Side-chain requirements of a nanobody directed at a DUF6434 protein

The target was a bacterial DUF6434 domain-containing protein, and the sequence used may represent a single domain of it. Its binding site comprised two helical stretches and the loops that follow them, where hydrophobic side chains lie among polar and charged ones.

Target sequence: MAGRITPMSMVMTMADKRDWHSDPITSDTLIDGGYKTTQNVRRFFKAQIGDHFKFDRAFMAWMKSRQGATMGDAVREWCAREAGK

Starting nanobody (VHH), 122 residues: ELQLVESGGGLVQAGGSLTVSCAASGFISSTIWQGWSRQAPGKERELVAGIMGTGNTFYADTVKGRFTISRDNAKNTLYLQMNSLKPEDTAMYYCARLDFDPDDPDTLKRYWGQGTQVTVSG

Modelled complex:
Amino acid sequence: MAGRITPMSMVMTMADKRDWHSDPITSDTLIDGGYKTTQNVRRFFKAQIGDHFKFDRAFMAWMKSRQGATMGDAVREWCAREAGK
Amino acid sequence: ELQLVESGGGLVQAGGSLTVSCAASGFISSTIWQGWSRQAPGKERELVAGIMGTGNTFYADTVKGRFTISRDNAKNTLYLQMNSLKPEDTAMYYCARLDFDPDDPDTLKRYWGQGTQVTVSG
Repeated sequence: MAGRITPMSMVMTMADKRDWHSDPITSDTLIDGGYKTTQNVRRFFKAQIGDHFKFDRAFMAWMKSRQGATMGDAVREWCAREAGK
Repeated sequence: ELQLVESGGGLVQAGGSLTVSCAASGFISSTIWQGWSRQAPGKERELVAGIMGTGNTFYADTVKGRFTISRDNAKNTLYLQMNSLKPEDTAMYYCARLDFDPDDPDTLKRYWGQGTQVTVSG
């Protein structure tokens, strides 16, 4: 199998170029430094939570501060916050 | 009006297992998620496990690999299987549920049970 070793620079380049507007988002997707609360992000949360999902200001700020967390971690955080209200 | 009743708590030795249950009765609407929180004396309440209306599950890092959430939709009952229990798992365990209000979908309905005590002796 040719190409068995993937250069680290290729993997890093692909990971560093996430377009939060259009790239697919899954529960394993990492929040990175370029994170923006886009319609694509809203669609992800609506698929996980329901069509009436809405960001509040506190959760939006949390998302912007959590580089390295997964989007699945973000769903859990939202659940914890809403349960505590 | 929806009511949640936990059961199955008790005293168990460290390393042991226990299942807690949460029976829901009354009107059930569109479910966002169901889950378990716990609160130990002097500590803040912690969301330890949840299952989304879609079926996806999540766990706190402190319980991953040891706790399993499940549900029986025919019985409207939520379960938490707790294995490899540690004294640190000692807490009051609360069942929680978050639904959309069918009459106002911009409004969320929150339900909590009364709790069931789990005590893990070392």

All structures, and all judgements of whether a mutation strengthened, weakened or preserved binding, were computed rather than measured. Numbering is sequential along each chain and follows no antibody scheme. Each design was built on, and compared with, the best one so far, termed the reference.

The mutation L108->W, in CDR3, was predicted to make no real difference to affinity. Leucine had rested against target W78 and E82, whereas tryptophan reached only E82. Elsewhere, binder T54 gained a hydrogen bond to the backbone of target Q48, and binder P105 lost contact with target H52. These changes may have offset one another, and the starting design remained the reference.

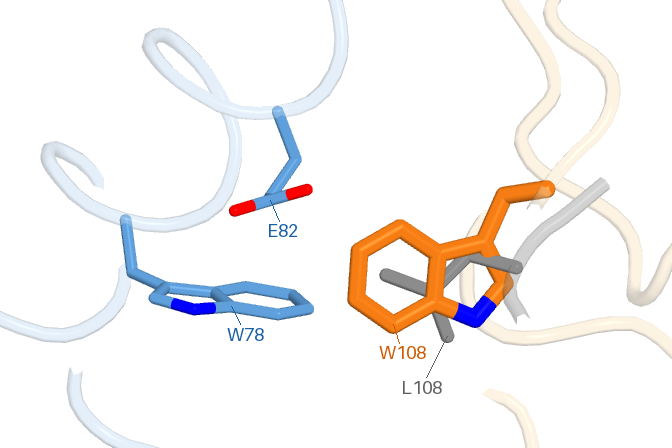
L108->W beside target W78 and E82, with the old side chain in gray, the new one in orange and target residues in blue. These views use one predicted model apiece and draw its polar contacts as dashes; only those that persist from model to model count as bonds in the text.

With L108->I, the reference was predicted to be outperformed as a binder. Isoleucine kept the contacts with target W78 and E82, while binder L98 shifted from target W78 to A83. Branching closer to the backbone may have let CDR3 settle more comfortably on the helix, although the contacts gave no clear reason. The mutation was carried forward.

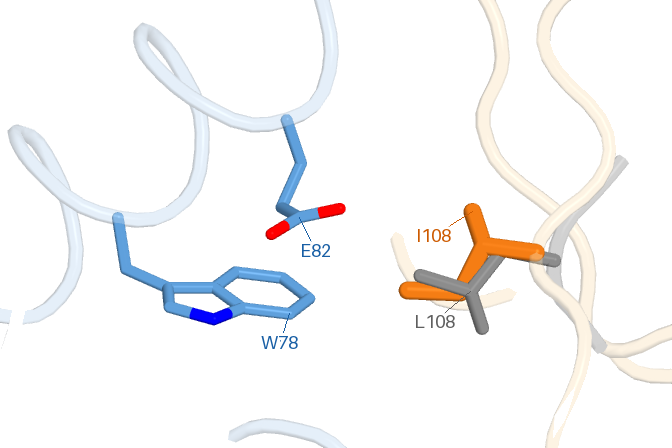
L108->I with target W78 and E82.

For W33->S + R110->L, modelled binding deteriorated sharply. In the reference, W33 of CDR1 lay against target C79 and A83, and R110 of CDR3 formed a salt bridge with target E82 and a hydrogen bond to its backbone. The variant could not be placed reliably on the target. Serine lacks the broad surface of tryptophan and leucine lacks the charge of arginine, so either could have contributed. Neither was kept.

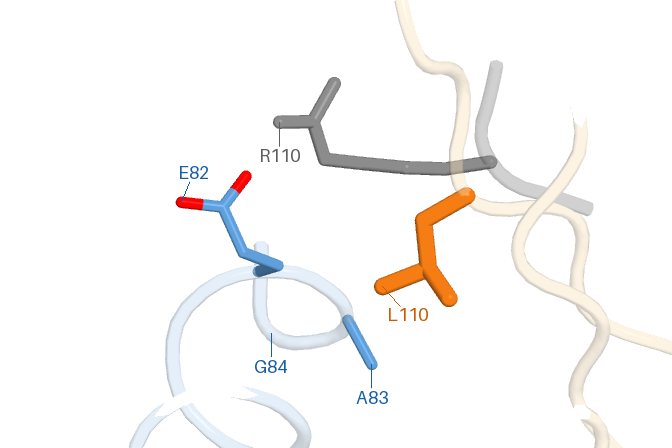
R110->L, with the variant laid onto the earlier design's pose, beside target E82, A83 and G84.

The affinity of the I32->M + F58->I design was estimated to be close to that of the reference. In CDR1, the flexible methionine kept isoleucine's contact with target W78 and also reached I49 and H52. In CDR2, I58 met target R76 and C79 as phenylalanine had. Binder T54 and N56 gained hydrogen bonds to the target backbone, but N56 lost its bond to the side chain of target Q48, and binder M52 and L98 lost some packing. The rearrangement brought no net benefit and was not retained.

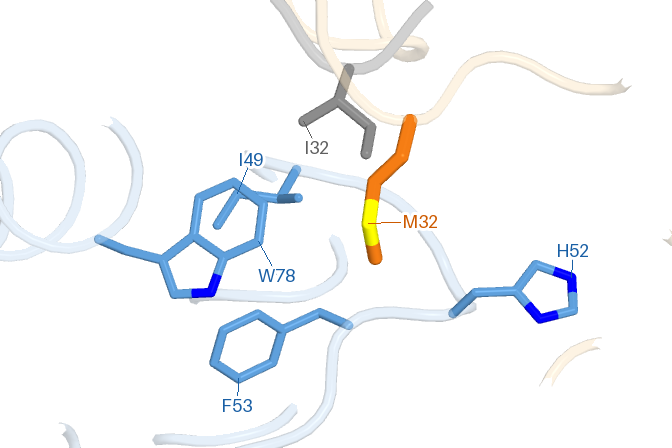
I32->M among target I49, H52, F53 and W78.

Once Y59->W was in the sequence, affinity was expected to be unchanged. This CDR2 tyrosine had only grazed target R76, and the tryptophan made a hydrogen bond to that residue through its own backbone. Such a bond does not use the ring, which may explain why a larger one added little. Tyrosine stayed.

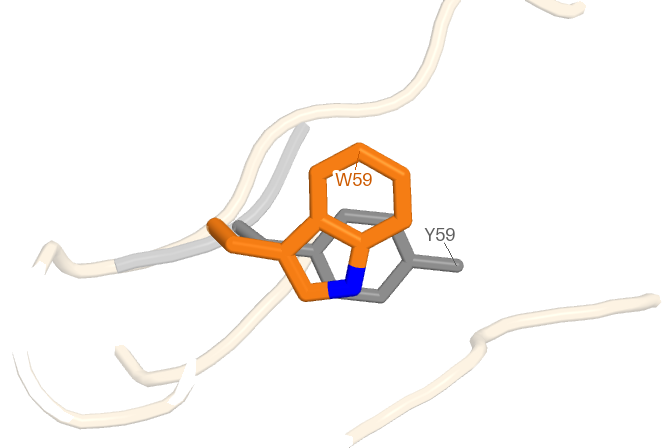
Y59->W, with no target residue close enough to be drawn.

R110->V was predicted to bring a large loss in affinity. Short, uncharged valine could reproduce neither the arginine's salt bridge to target E82 nor its capacity for side-chain hydrogen bonding, and no dependable bound arrangement emerged. Replacing R110 was therefore enough by itself to disrupt the modelled complex, and the reference stood.

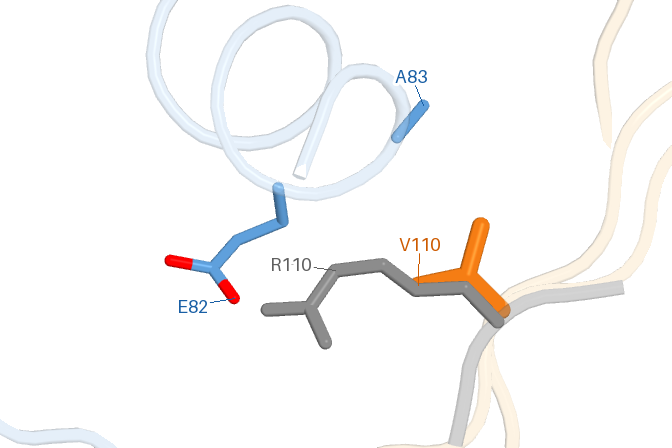
R110->V beside target E82 and A83.

Against R110->K, the reference was predicted to be by far the better binder. Lysine preserved the positive charge and hydrogen-bonded to the backbone of target E82 and K85, but the salt bridge with E82 disappeared, as did the contact of binder L98 with target A83. Charge alone was apparently insufficient. Arginine's longer reach and flat guanidinium group probably let it engage the side chain and backbone of E82 together, and it was retained.

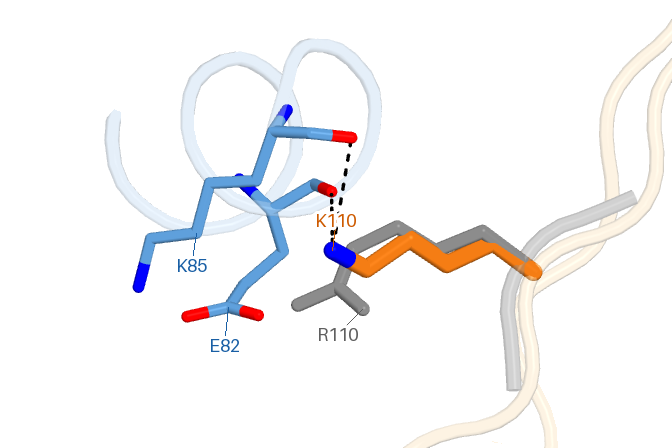
R110->K with target E82 and K85.

With M52->L in CDR2, computed binding improved over the reference. Methionine had contacted target I49, V75 and C79, whereas leucine lay against Q48 and V75. More extensive contact was evidently not the reason. The shorter, less flexible leucine may have fitted this patch between the helices at a smaller cost in conformational freedom. This design became the reference.

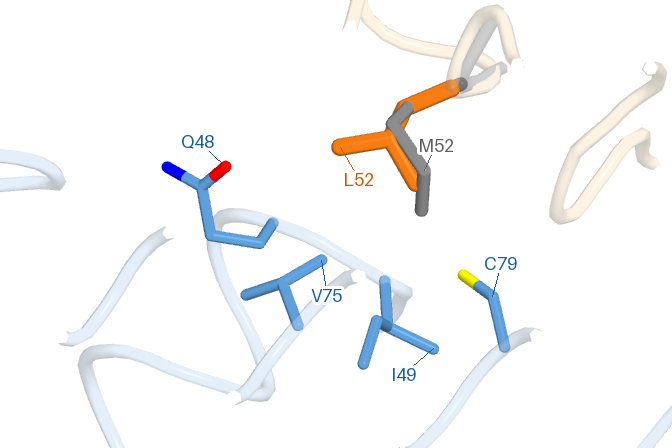
M52->L among target Q48, I49, V75 and C79.

The affinity of P105->L + R110->Y was estimated to be far below that of the reference. Binder P105 had rested on target H52, while R110 had bonded to target E82 and lain against K85. The variant had no trustworthy placement. Loss of the arginine was a plausible cause given the earlier single mutations, though removing proline might also have loosened CDR3. Both mutations were dropped.

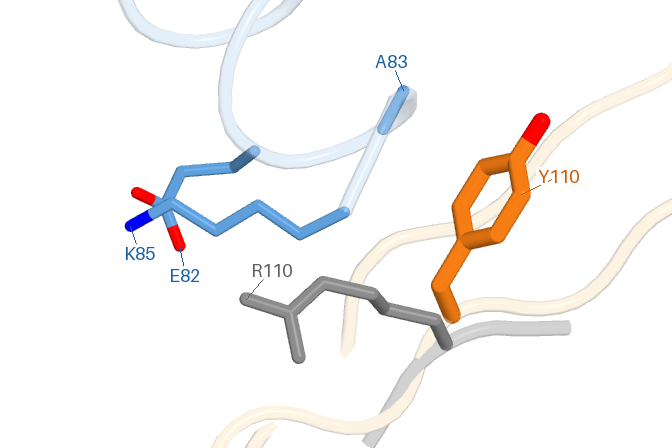
R110->Y beside target E82, A83 and K85.

Once F100->S + T107->Q was introduced into CDR3, predicted affinity was higher. Phenylalanine had covered target I49, G50 and H52, while threonine had made no consistent contact; the new serine and glutamine each merely brushed H52. Around them, binder P105 exchanged its packing against target H52 for a hydrogen bond from its own backbone, binder I32 reached H52, and binder T54 settled against target Q48. Binder I108 meanwhile left target W78 and E82. The gain may thus have come from a reseating of the loops, and it could not be assigned to either mutation alone. Both were carried forward.

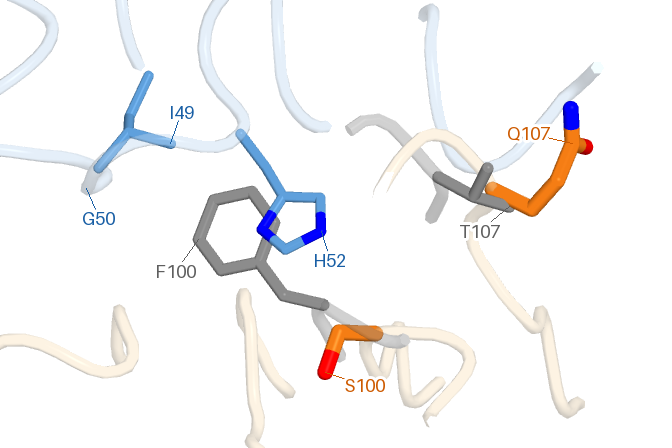
F100->S + T107->Q with target I49, G50 and H52.

The prediction for T54->E + R110->K was a loss in affinity. In CDR2, T54 had packed against target Q48 and bonded to its backbone, whereas glutamate only skimmed target A47. Lysine touched target A83 and bonded to the backbone of K85, giving up the arginine's hold on E82. The penalty was smaller than for R110->K alone, but the reference had since changed, so this did not show that glutamate helped. Neither mutation was kept.

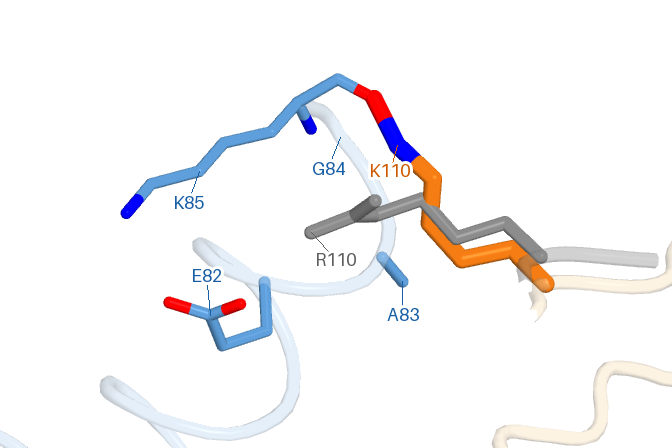
R110->K alongside target E82, A83, G84 and K85.

With I32->F, the reference was expected to remain much the better binder. Phenylalanine kept isoleucine's contacts with target H52 and W78 and added I49, while binder W33 and D106 gained hydrogen bonds. However, the backbones of binder L47 and P105 lost their hydrogen bonds to target R76 and H52, respectively. Since flexible methionine had been tolerated here in an earlier paired design, the rigid ring may have shifted the nanobody out of its preferred position. Isoleucine was retained.

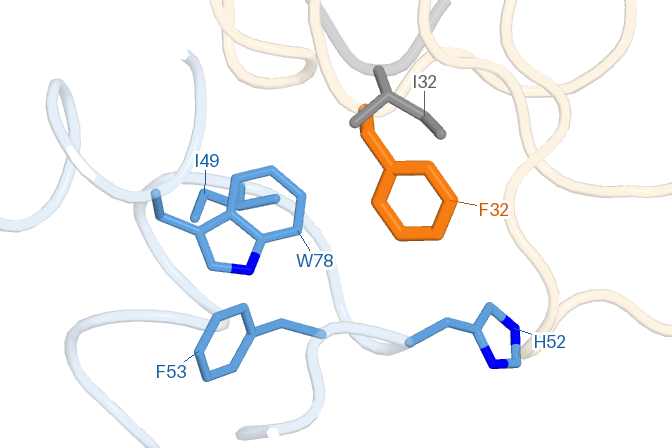
I32->F among target I49, H52, F53 and W78.

For L52->I + D106->E, modelled binding weakened relative to the reference. Isoleucine met the same target residues as leucine, namely Q48, I49 and V75. In CDR3, D106 had lacked a stable contact, and glutamate scarcely reached target H52. Binder T54 no longer packed against Q48, perhaps because the altered branching at binder position 52 disturbed CDR2, but the effects of the mutations could not be separated. The pair was set aside.

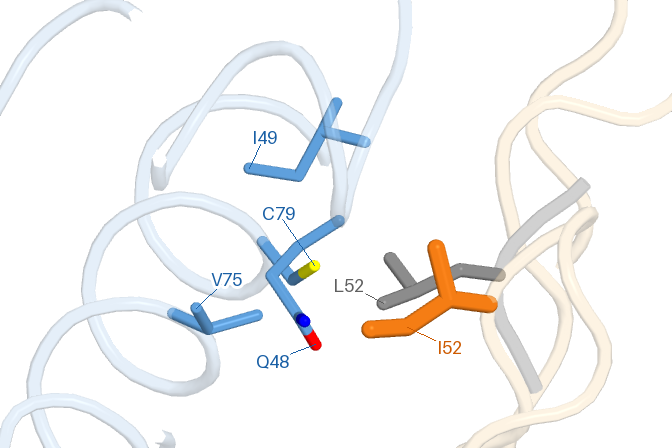
L52->I with target Q48, I49, V75 and C79.

The Q107->H design was estimated to have an affinity close to that of the reference. Glutamine had made only marginal contact with target H52, and histidine found no steady partner. This CDR3 side chain appeared to contribute little directly, and glutamine stayed.

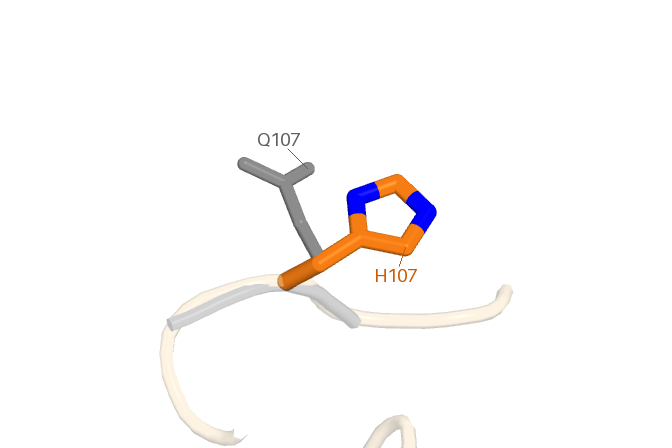
Q107->H, with no target residue near enough to be shown.

Once F58->W was in place, predicted affinity was much lower. Phenylalanine had lain across target R76 and C79, but tryptophan kept only R76. Binder framework residue L47 also lost its contact with C79 and its backbone hydrogen bond to R76, and binder T54 stopped packing against target Q48. Binder I108 regained target W78, while binder R110 came near the like charge of target K85. As the smaller isoleucine had been tolerated in a paired design, excess bulk was the likely problem. The reference was kept.

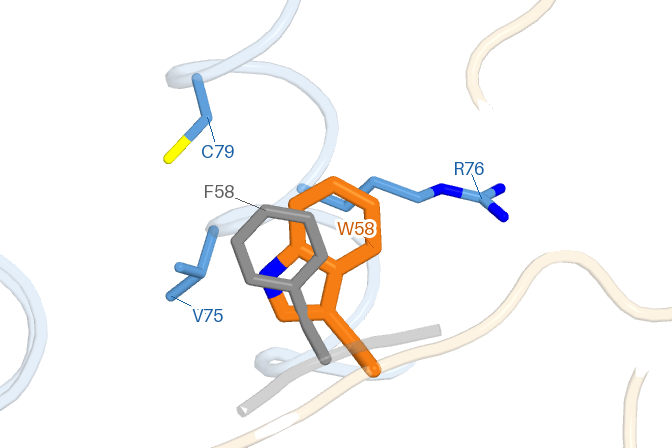
F58->W beside target V75, R76 and C79.

L52->W was predicted to cause a large loss in affinity. Leucine had fitted against target Q48, I49 and V75, whereas the tryptophan variant could not be positioned with confidence. A patch that had accommodated methionine, leucine and isoleucine, though not equally well, probably had too little room for an indole ring. Leucine was retained.

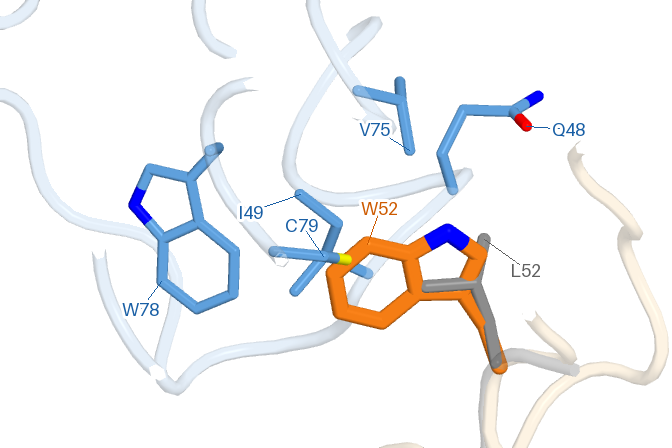
L52->W, with the variant laid onto the earlier design's pose, among target Q48, I49, V75, W78 and C79.

The best design overall carried M52->L + F100->S + T107->Q + L108->I. It was predicted to bind far better than the starting nanobody, and its interface was modelled with confidence.

Final sequence: ELQLVESGGGLVQAGGSLTVSCAASGFISSTIWQGWSRQAPGKERELVAGILGTGNTFYADTVKGRFTISRDNAKNTLYLQMNSLKPEDTAMYYCARLDSDPDDPDQIKRYWGQGTQVTVSG

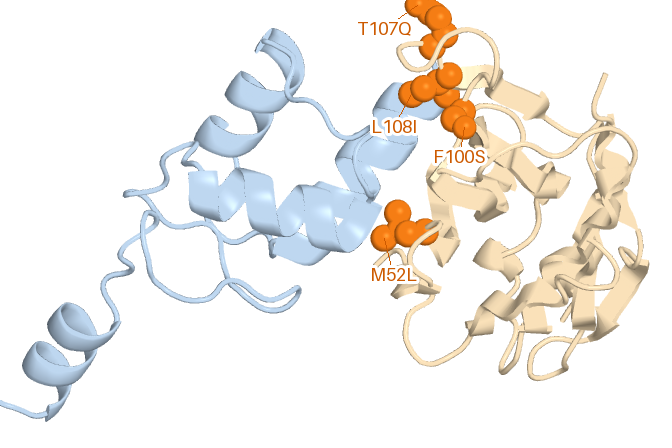
The whole final complex, with the target in pale blue, the binder in pale orange and side chains that differ from the start as orange spheres.

Taken together, the predictions favored a binder that held target E82 with an arginine at position 110, since every design replacing it fared worse, even with lysine. Around this anchor, binder W33, L47, F58, L98 and W112 laid hydrophobic side chains along the target helix from R76 to A83, and binder I32 covered target H52 and W78. Binder L52 met target Q48, I49 and V75, supported by hydrogen bonds from binder T54 and N56 to Q48.

The favored binder had leucine at position 52, an aliphatic residue at 32, nothing larger than phenylalanine at 58, and isoleucine at 108, although that residue ended without a steady target contact. Serine at 100 and glutamine at 107 were favored as a pair, despite hardly touching the target. Besides loss of the arginine, the predictions argued most strongly against added aromatic bulk at binder positions 32, 52 and 58, which came with either lost backbone hydrogen bonds or no reliable complex at all.